Side-chain replacements in a minibinder against a Bacteroidales methyltransferase

The starting design is a 68-residue helical minibinder that sets its second and third helices, and the loop between them, against its target, a methylated-DNA--[protein]-cysteine S-methyltransferase from Bacteroidales (possibly one domain of the full protein). All structures and effects on binding come from computation, so they are presumably reasonable estimates, but none has been measured.

Target sequence: MSNQERQSRYKIIPITVDDEKNLTIRYDSFDSIYGHIFVAATDKGICYLGIGDEPEMLEELKKRFLNAVLVKQKNQMIKDAVTQVSNPNATTEITFHLKGTEFQLNVWDELLNTKVGETCSYMHIAEKIGRPKAVRAVASAIGQNPVTFLIPCHRIIRSDGTLGGYYWGLDIKKKILKHESTI

Starting design: SLKEFYKKLKAEHMEELKKKIKDPDPIVDGEFLLSFAEENVGFSEDENSEDLEEDFEEIIKDILFMAR

Co-folded model of the target and the binder:
């Protein structure tokens, strides 16, 4: 446990200020056992994943990327993301292109080290990134996760073992965790 | 009290945020970030501002970053 290594199939590229000036974001949607999934990618990687109907998720995406050109178009990166959502134990290589502070990016990067069927606490994540005095900031970053499911914020629970919150609703968090425990 | 400090901190930083945010929705709103932290970790009534300084510093950075 304490010596787990990051799986090499994940890569995070930060969205820079220069990137945002001319960002084209492609998106598509699909149904899953968790509900309707909306996936978006830049030319460099997956930048957003939400659970909800496409019009509502498109509004969320527009708010995150005010100047982006949004195009409904499936590409290989989106297809790979769909494969990984559908098969959590798949070894699909996923590149993320994420908008966030250095602190947020470090938190999301650490979430990628968790395993299917595993849970850990918000404090554990704070300790793993070397910020044990910033556990509340860690929780805030987890709640701002731009690519739900693939960056597995659902695996983080309170230290007392209760689920805590989930941006998409506790019923979905429970369903994901139950499914992960059986596979 | 921590509750009064929390309200004061929100007010001081909310004036800066209002100047930089054209559309202050829940995702970029400082109240969402602090509310999610409270829901999942909590703010102890025994904690003072020094115990929470690192938390607030990072949360404020996130808010200001989202406003750009």
């Amino acid at each position: 446990m304490s010596n787990q290594e990051r799986q090499s199939r994940y890569k995070i590229i930060p969205i820079t200020v220069d990137d945002e000036k001319n960002l084209t974001i492609r998106y598509d949607s699909f149904d899953s056992i968790y509900g309707h999934i909306f996936v978006a990618a830049t030319d460099k990687g997956i930048c957003y994943l939400g659970i909800g109907d496409e019009p509502e998720m498109l509004e969320e995406l527009k708010k995150r990327f005010l100047n982006a050109v949004l195009v409904k178009q499936k590409n290989q990166m989106i297809k790979d993301a769909v494969t990984q959502v559908s098969n959590p134990n798949a070894t699909t290589e996923i590149t993320f292109h994420l908008k966030g502070t250095e602190f947020q990016l470090n938190v999301w990067d650490e979430l990628l080290n968790t395993k299917v069927g595993e849970t850990c606490s918000y404090m554990h994540i704070a300790e793993k990134i070397g910020r044990p005095k910033a556990v509340r900031a860690v929780a805030s970053a987890i709640g701002q996760n731009p690519v739900t499911f693939l960056i597995p914020c659902h695996r983080i629970i309170r230290s007392d073992g209760t689920l805590g919150g989930y941006y998409w609703g506790l019923d979905i968090k429970k369903k994901i965790l139950k499914h992960e425990s059986t596979i | 009290s921590l509750k009064e400090f929390y309200k004061k901190l929100k007010a001081e930083h909310m004036e800066e945020l209002k100047k930089k945010i054209k559309d202050p929705d829940p995702i970029v709103d400082g109240e969402f970030l602090l509310s999610f932290a409270e829901e999942n970790v909590g703010f102890s009534e025994d904690e003072n501002s020094e115990d929470l300084e690192e938390d607030f510093e990072e949360i404020i950075k996130d808010i200001l970053f989202m406003a750009r």

Much of the interface gathers around target Arg136, which forms salt bridges with binder Glu47 and Asp55 and touches Ala37, Val41, Phe43 and Leu52. Along the binder's third helix, Glu54 and Glu58 pair with target Arg131, Asp62 hydrogen bonds to target Thr101, and Phe65 rests on the target's Lys99–Thr101 loop. The binder's terminal Arg68 pairs with target Glu20. Each round makes replacements in the current lead, initially this design, and is compared with it.

In round 1, Glu47Leu probably impairs binding. The binder's loop glutamate forms a salt bridge with target Arg136, which leucine cannot do. Losing that charge pair is a plausible cause, but the variant cannot be placed reliably on the target, so its contacts are unknown.

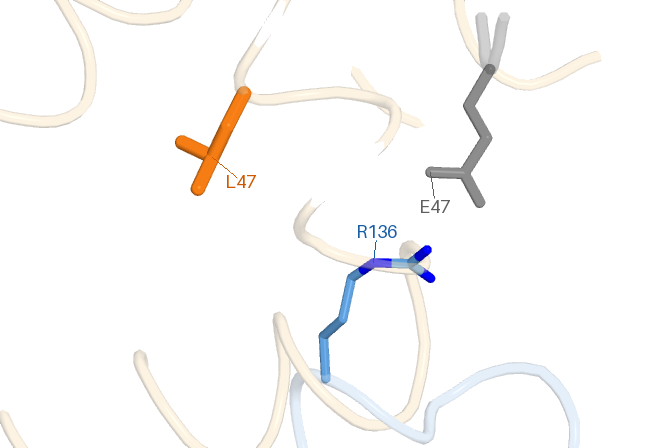
Glu47Leu near target Arg136, with the variant laid onto the earlier pose and, as in all close-ups, the old side chain gray, the new one orange and target residues blue. In every panel, a dashed line is a polar contact in that particular model; the text counts only contacts that most of the models share.

Round 2 compares Val41Ile + Leu52Trp + Asp55Glu with the current lead, and the prediction is weaker binding. All three original residues touch target Arg136, and Asp55 also hydrogen bonds to the target backbone from Val135 to Ala137. Each replacement is larger, so crowding is possible, but no dependable binding arrangement emerges and no single change can be blamed.

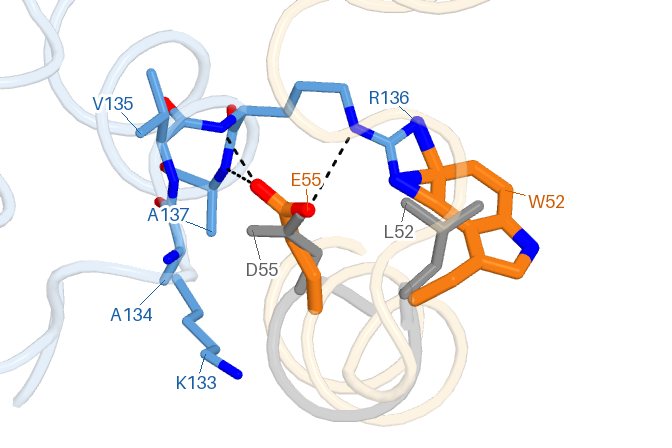
Asp55Glu and Leu52Trp beside target Lys133 through Ala137.

The Phe36Tyr + Phe65Leu + Arg68Tyr variant of round 3 looks, in the model, like a worse binder than the current lead. Phe36, in the second helix, originally grazes target Ala139, Ser140 and Gly143. The replacements add a hydroxyl there, shrink the side chain on the target's Lys99–Thr101 loop and remove the charge that pairs with target Glu20. The variant's placement is too uncertain to show which matters.

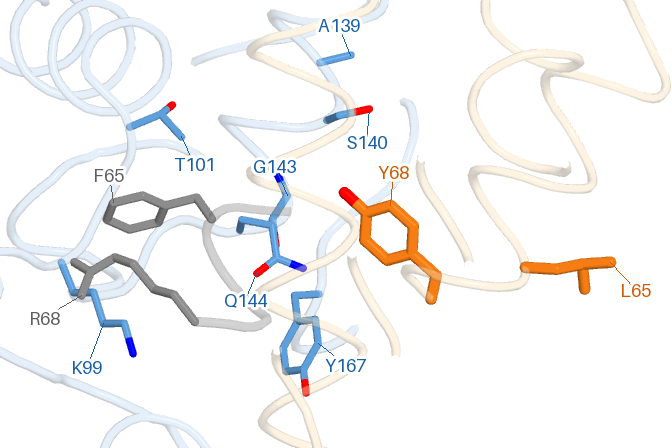
Phe65Leu and Arg68Tyr, laid onto the earlier pose, with target residues including Lys99 and Thr101.

In round 4, Glu58Gln + Asp62Leu + Phe65Tyr is expected to impair binding. These third-helix replacements remove the charge that pairs Glu58 with target Arg131 and the group that hydrogen bonds to target Thr101, while adding a hydroxyl at position 65. The loss of polar pairing may be responsible, although the model again fails to settle on a complex.

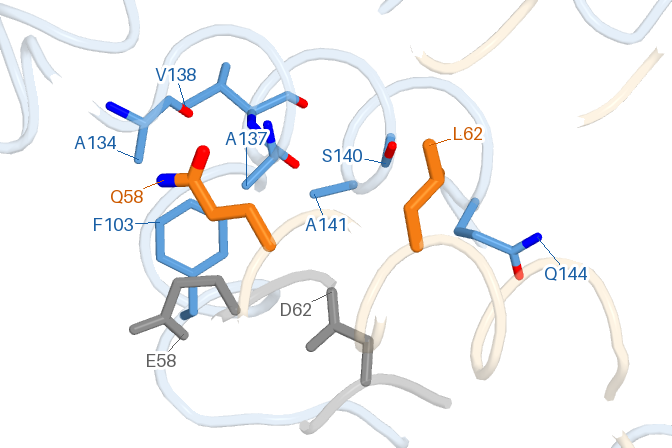
Glu58Gln and Asp62Leu, laid onto the earlier pose, with target residues including Phe103, Ala137 and Ser140.

Round 5 sets Asp25Gln against the current lead, and predicted binding is much stronger. Asp25, in the second helix, has no stable partner, whereas the longer, neutral glutamine reaches target Lys63. Elsewhere, binder Phe36 meets target Tyr166 and binder Asp51 forms a salt bridge with target Lys133, while Glu54 leaves target Ala134. The spread of these changes suggests that the whole binder seats better. Gln25 is carried forward.

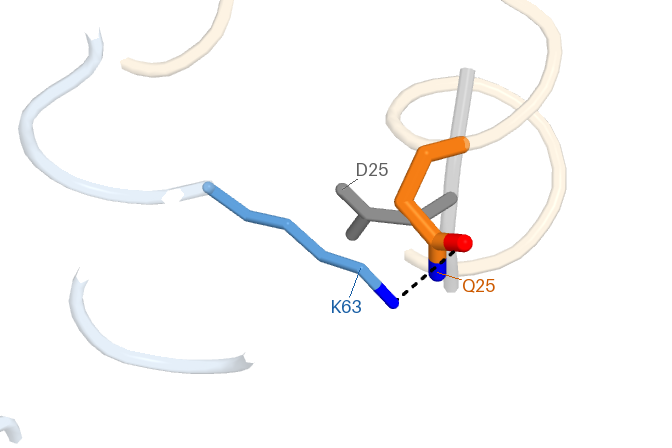
Asp25Gln beside target Lys63.

The Phe36Ile + Ala37Ser + Val41Phe variant of round 6 is modelled as a far worse binder than the current lead. Phe36 lies against target Ala139, Gly143, Gly165 and Tyr166, but isoleucine only brushes Arg136. Ser37 still touches target Arg136, while Phe41 keeps target Tyr122 and loses valine's contacts with Val135 and Arg136. The binder shifts, and its Gln25, Phe32 and Leu33 lose their contacts with target Lys63, Tyr167 and Gln144. A flat ring may suit the glycine-rich surface under position 36, though added bulk at 41 could also explain the result.

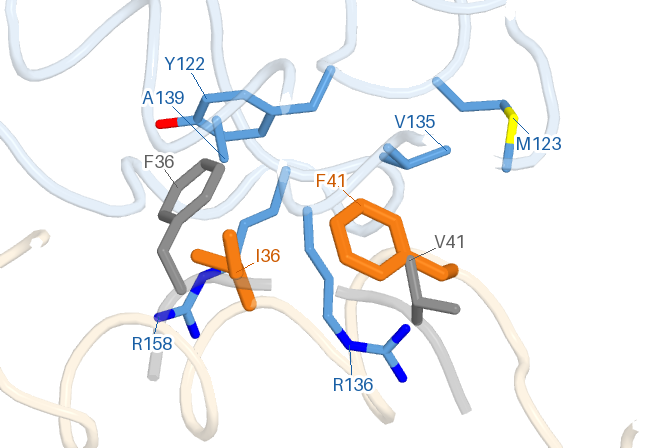
Val41Phe and Phe36Ile, with the old binder laid onto the new pose, near target Tyr122, Val135, Arg136 and Ala139.

In round 7, Tyr6Glu probably makes no difference to binding. The first-helix tyrosine only skims target Arg136, and glutamate forms a salt bridge with it. Binder Ile27 and Phe56 also gain contacts, but the Asn40 hydrogen bond to target Tyr122 and the Glu54 salt bridge to target Arg131 disappear. Gains and losses may cancel, and Tyr6 stays.

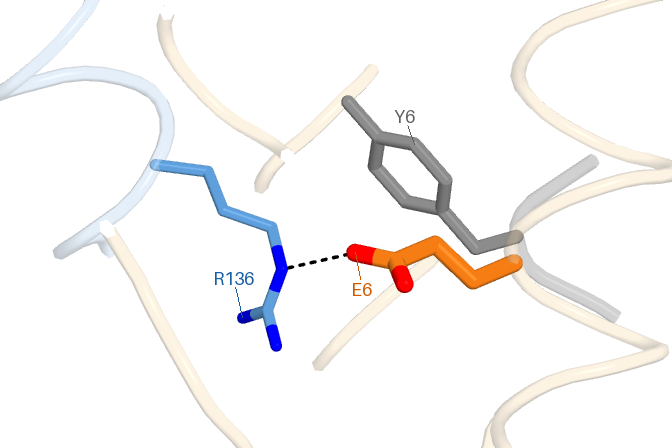
Tyr6Glu beside target Arg136.

Round 8 compares Asp62Gln with the current lead, and the model predicts much stronger binding. Aspartate hydrogen bonds to target Thr101 and touches Gln104. Glutamine keeps the Gln104 contact and bonds instead to target Ser140 and the backbone of Ala137. Its amide reaches further and can donate hydrogen bonds, which likely suits this target helix. The contact between binder Gln25 and target Lys63 is among those lost, so it appears dispensable. Gln62 joins the lead.

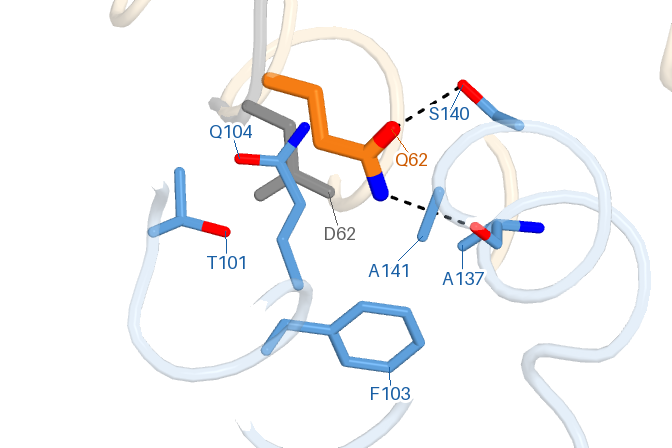
Asp62Gln among target Thr101, Gln104, Ala137 and Ser140.

The Asp29Gln + Gly42Asp + Phe56Leu variant of round 9 looks like a better binder than the current lead in the prediction. Asp29 has no lasting contact, whereas Gln29 lies against target Gln144 and hydrogen bonds to it. In the loop, Asp42 keeps glycine's backbone hydrogen bond to target Arg136 and adds a salt bridge to Arg158, though it sits near the like-charged Asp160. Neither residue at position 56 steadily engages the target. Binder Tyr6, Gln25 and Leu33 also gain contacts. The credit cannot be divided, and all three replacements are carried forward.

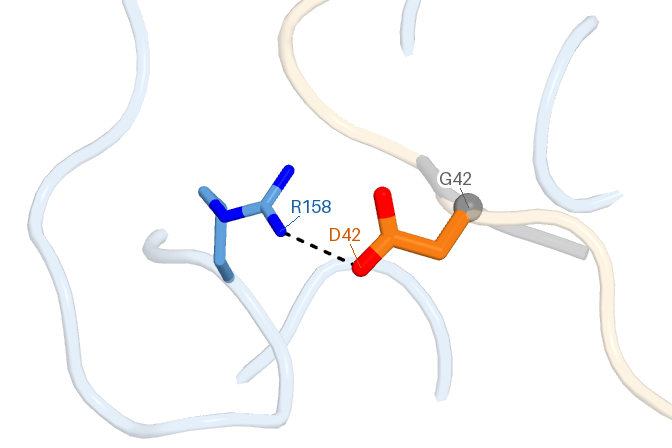
Gly42Asp beside target Arg158.

In round 10, Phe43Gln + Glu47Met + Phe65His probably weakens binding. Gln43 hydrogen bonds to target Arg136 where phenylalanine leaned on it, and Met47 exchanges the Arg136 salt bridge for contact with target Lys133. His65 covers the same target loop as before. Binder Asp42 also loses its backbone bond to Arg136. As in round 1, removing Glu47 accompanies a poorer result, which points toward that charge, although the other replacements may contribute.

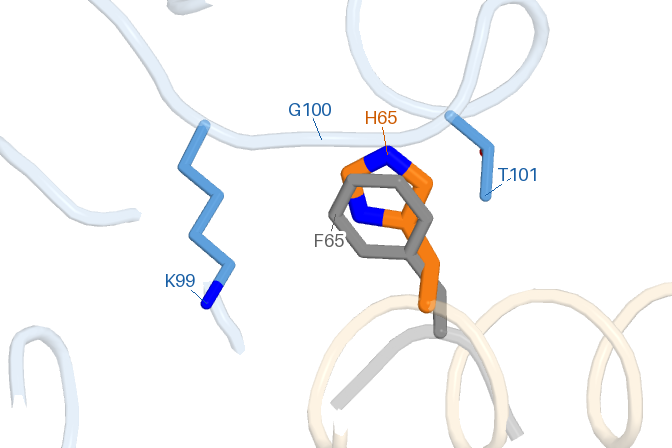
Phe65His against target Lys99, Gly100 and Thr101.

Round 11 tests Gln62Arg against the current lead, and computed binding is much weaker. In the lead, glutamine hydrogen bonds to target Ser140 and the backbone of both Ala137 and Ala141. Arginine keeps the Ser140 bond and touches Thr101 and Gln104, but loses the backbone bonds. The binder's second helix also loses the Gln29 hydrogen bond to target Gln144. With aspartate also inferior, the site seems to favor a neutral amide of glutamine's length.

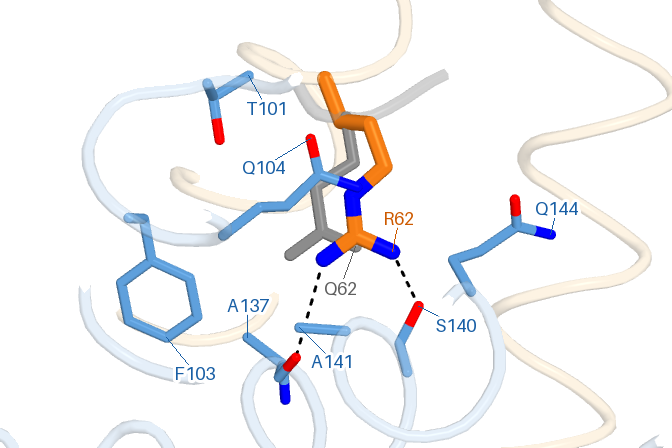
Gln62Arg among target Thr101, Gln104, Ala137, Ser140 and Ala141.

The Leu52Ile variant of round 12 is predicted to be neither a better nor a worse binder than the current lead. Both side chains make only glancing contact with target Arg136, so a change in branching plausibly matters little. Binder Gln62 loses its bond to the target Ala141 backbone without apparent cost. Leu52 is retained.

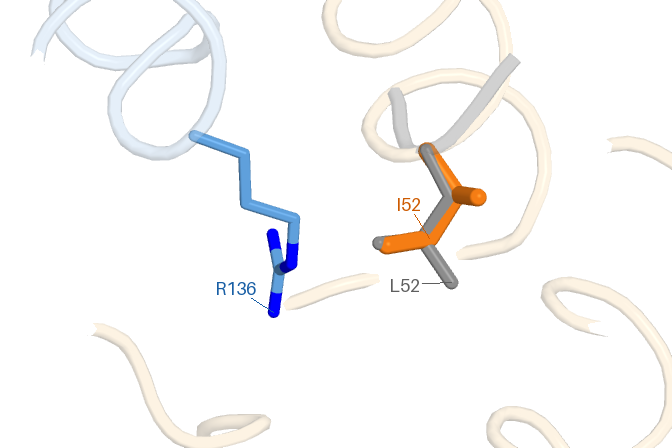
Leu52Ile beside target Arg136.

In round 13, Phe65Leu is expected to leave binding unchanged. Leucine covers target Lys99, Gly100 and Thr101 as phenylalanine does, and binder Arg68 picks up contacts with target Val17 and Lys99. An aromatic ring thus seems unnecessary here. This shifts suspicion in round 3 toward the other two replacements, although the lead has since changed. Phe65 stays.

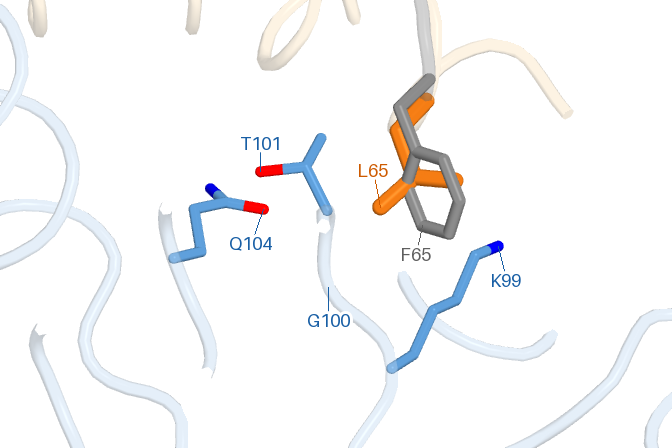
Phe65Leu against target Lys99, Gly100, Thr101 and Gln104.

Round 14 compares Asp55Ser with the current lead, and the predicted binding is weaker. Aspartate forms a salt bridge with target Arg136, touches Ala134 and hydrogen bonds to the backbone of Arg136 and Ala137. Serine still touches Arg136 and bonds to its backbone, but loses the rest, and binder Asp51 no longer pairs with target Lys133. New hydrogen bonds from the binder's loop do not make up the difference. A carboxylate likely fits because it can satisfy both the arginine and the exposed backbone NH groups of the target helix.

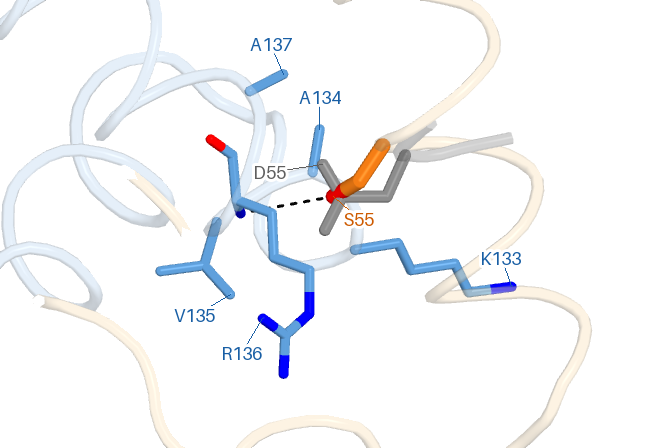
Asp55Ser beside target Lys133 through Ala137.

The Glu39Asp variant of round 15 looks, by prediction, like an equally good binder. This second-helix residue hydrogen bonds to target Arg158 through its own backbone, and shortening the side chain leaves that bond intact. The lead keeps Glu39.

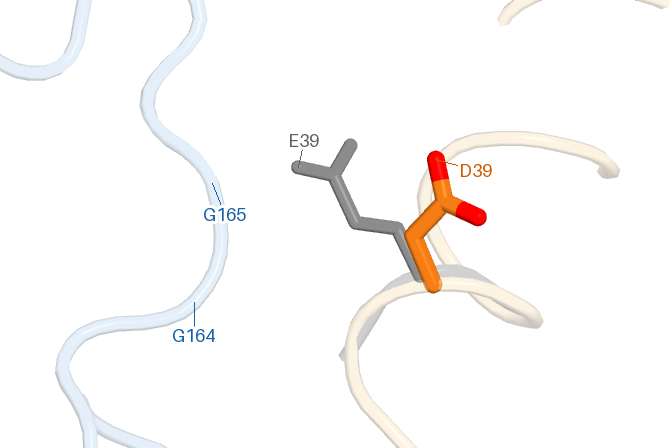
Glu39Asp near target Gly164 and Gly165.

In round 16, Asp42Leu probably has no effect on binding. Leucine preserves the backbone hydrogen bond to target Arg136 while removing both the attraction to Arg158 and the likely repulsion from Asp160. These may offset each other, which suggests that the gain in round 9 does not depend on this charge. Asp42 remains.

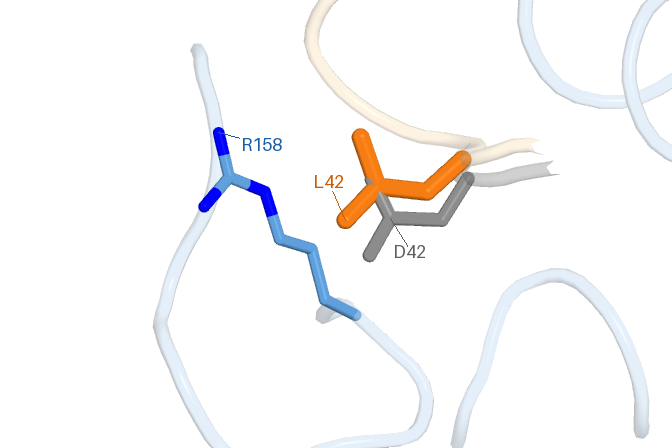
Asp42Leu beside target Arg158.

The best design overall is the lead from round 9, carrying Asp25Gln + Asp29Gln + Gly42Asp + Phe56Leu + Asp62Gln. It is predicted to bind far better than the starting design, and its interface is modelled with confidence.

Final design: SLKEFYKKLKAEHMEELKKKIKDPQPIVQGEFLLSFAEENVDFSEDENSEDLEEDLEEIIKQILFMAR

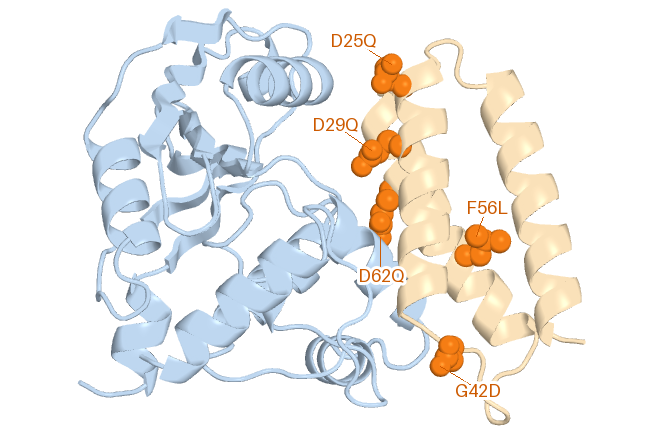
The final complex, with the target pale blue, the binder pale orange and the side chains that differ from the start shown as orange spheres.

The predictions favor a binder that meets target Arg136 with acidic side chains at positions 47 and 55, particularly an aspartate at 55 that also engages the target backbone. They favor glutamine at 62, bonding to target Ser140 and the backbone of Ala137, and glutamine over aspartate at 25. Gln29 against target Gln144, Phe36 on the glycine-rich surface, a compact Val41 and Glu58 paired with target Arg131 also belong to the favored interface, though none is tested alone.

There is more freedom at binder position 65, which accepts phenylalanine or leucine, at 6 and 52, which tolerate the replacements tried, and at 39 and 42, which hydrogen bond through their backbones. The predictions argue against removing the acids at 47 or 55, placing aspartate or arginine at 62, and enlarging several side chains around target Arg136 at once. An added salt bridge is not in itself a reason to expect tighter binding.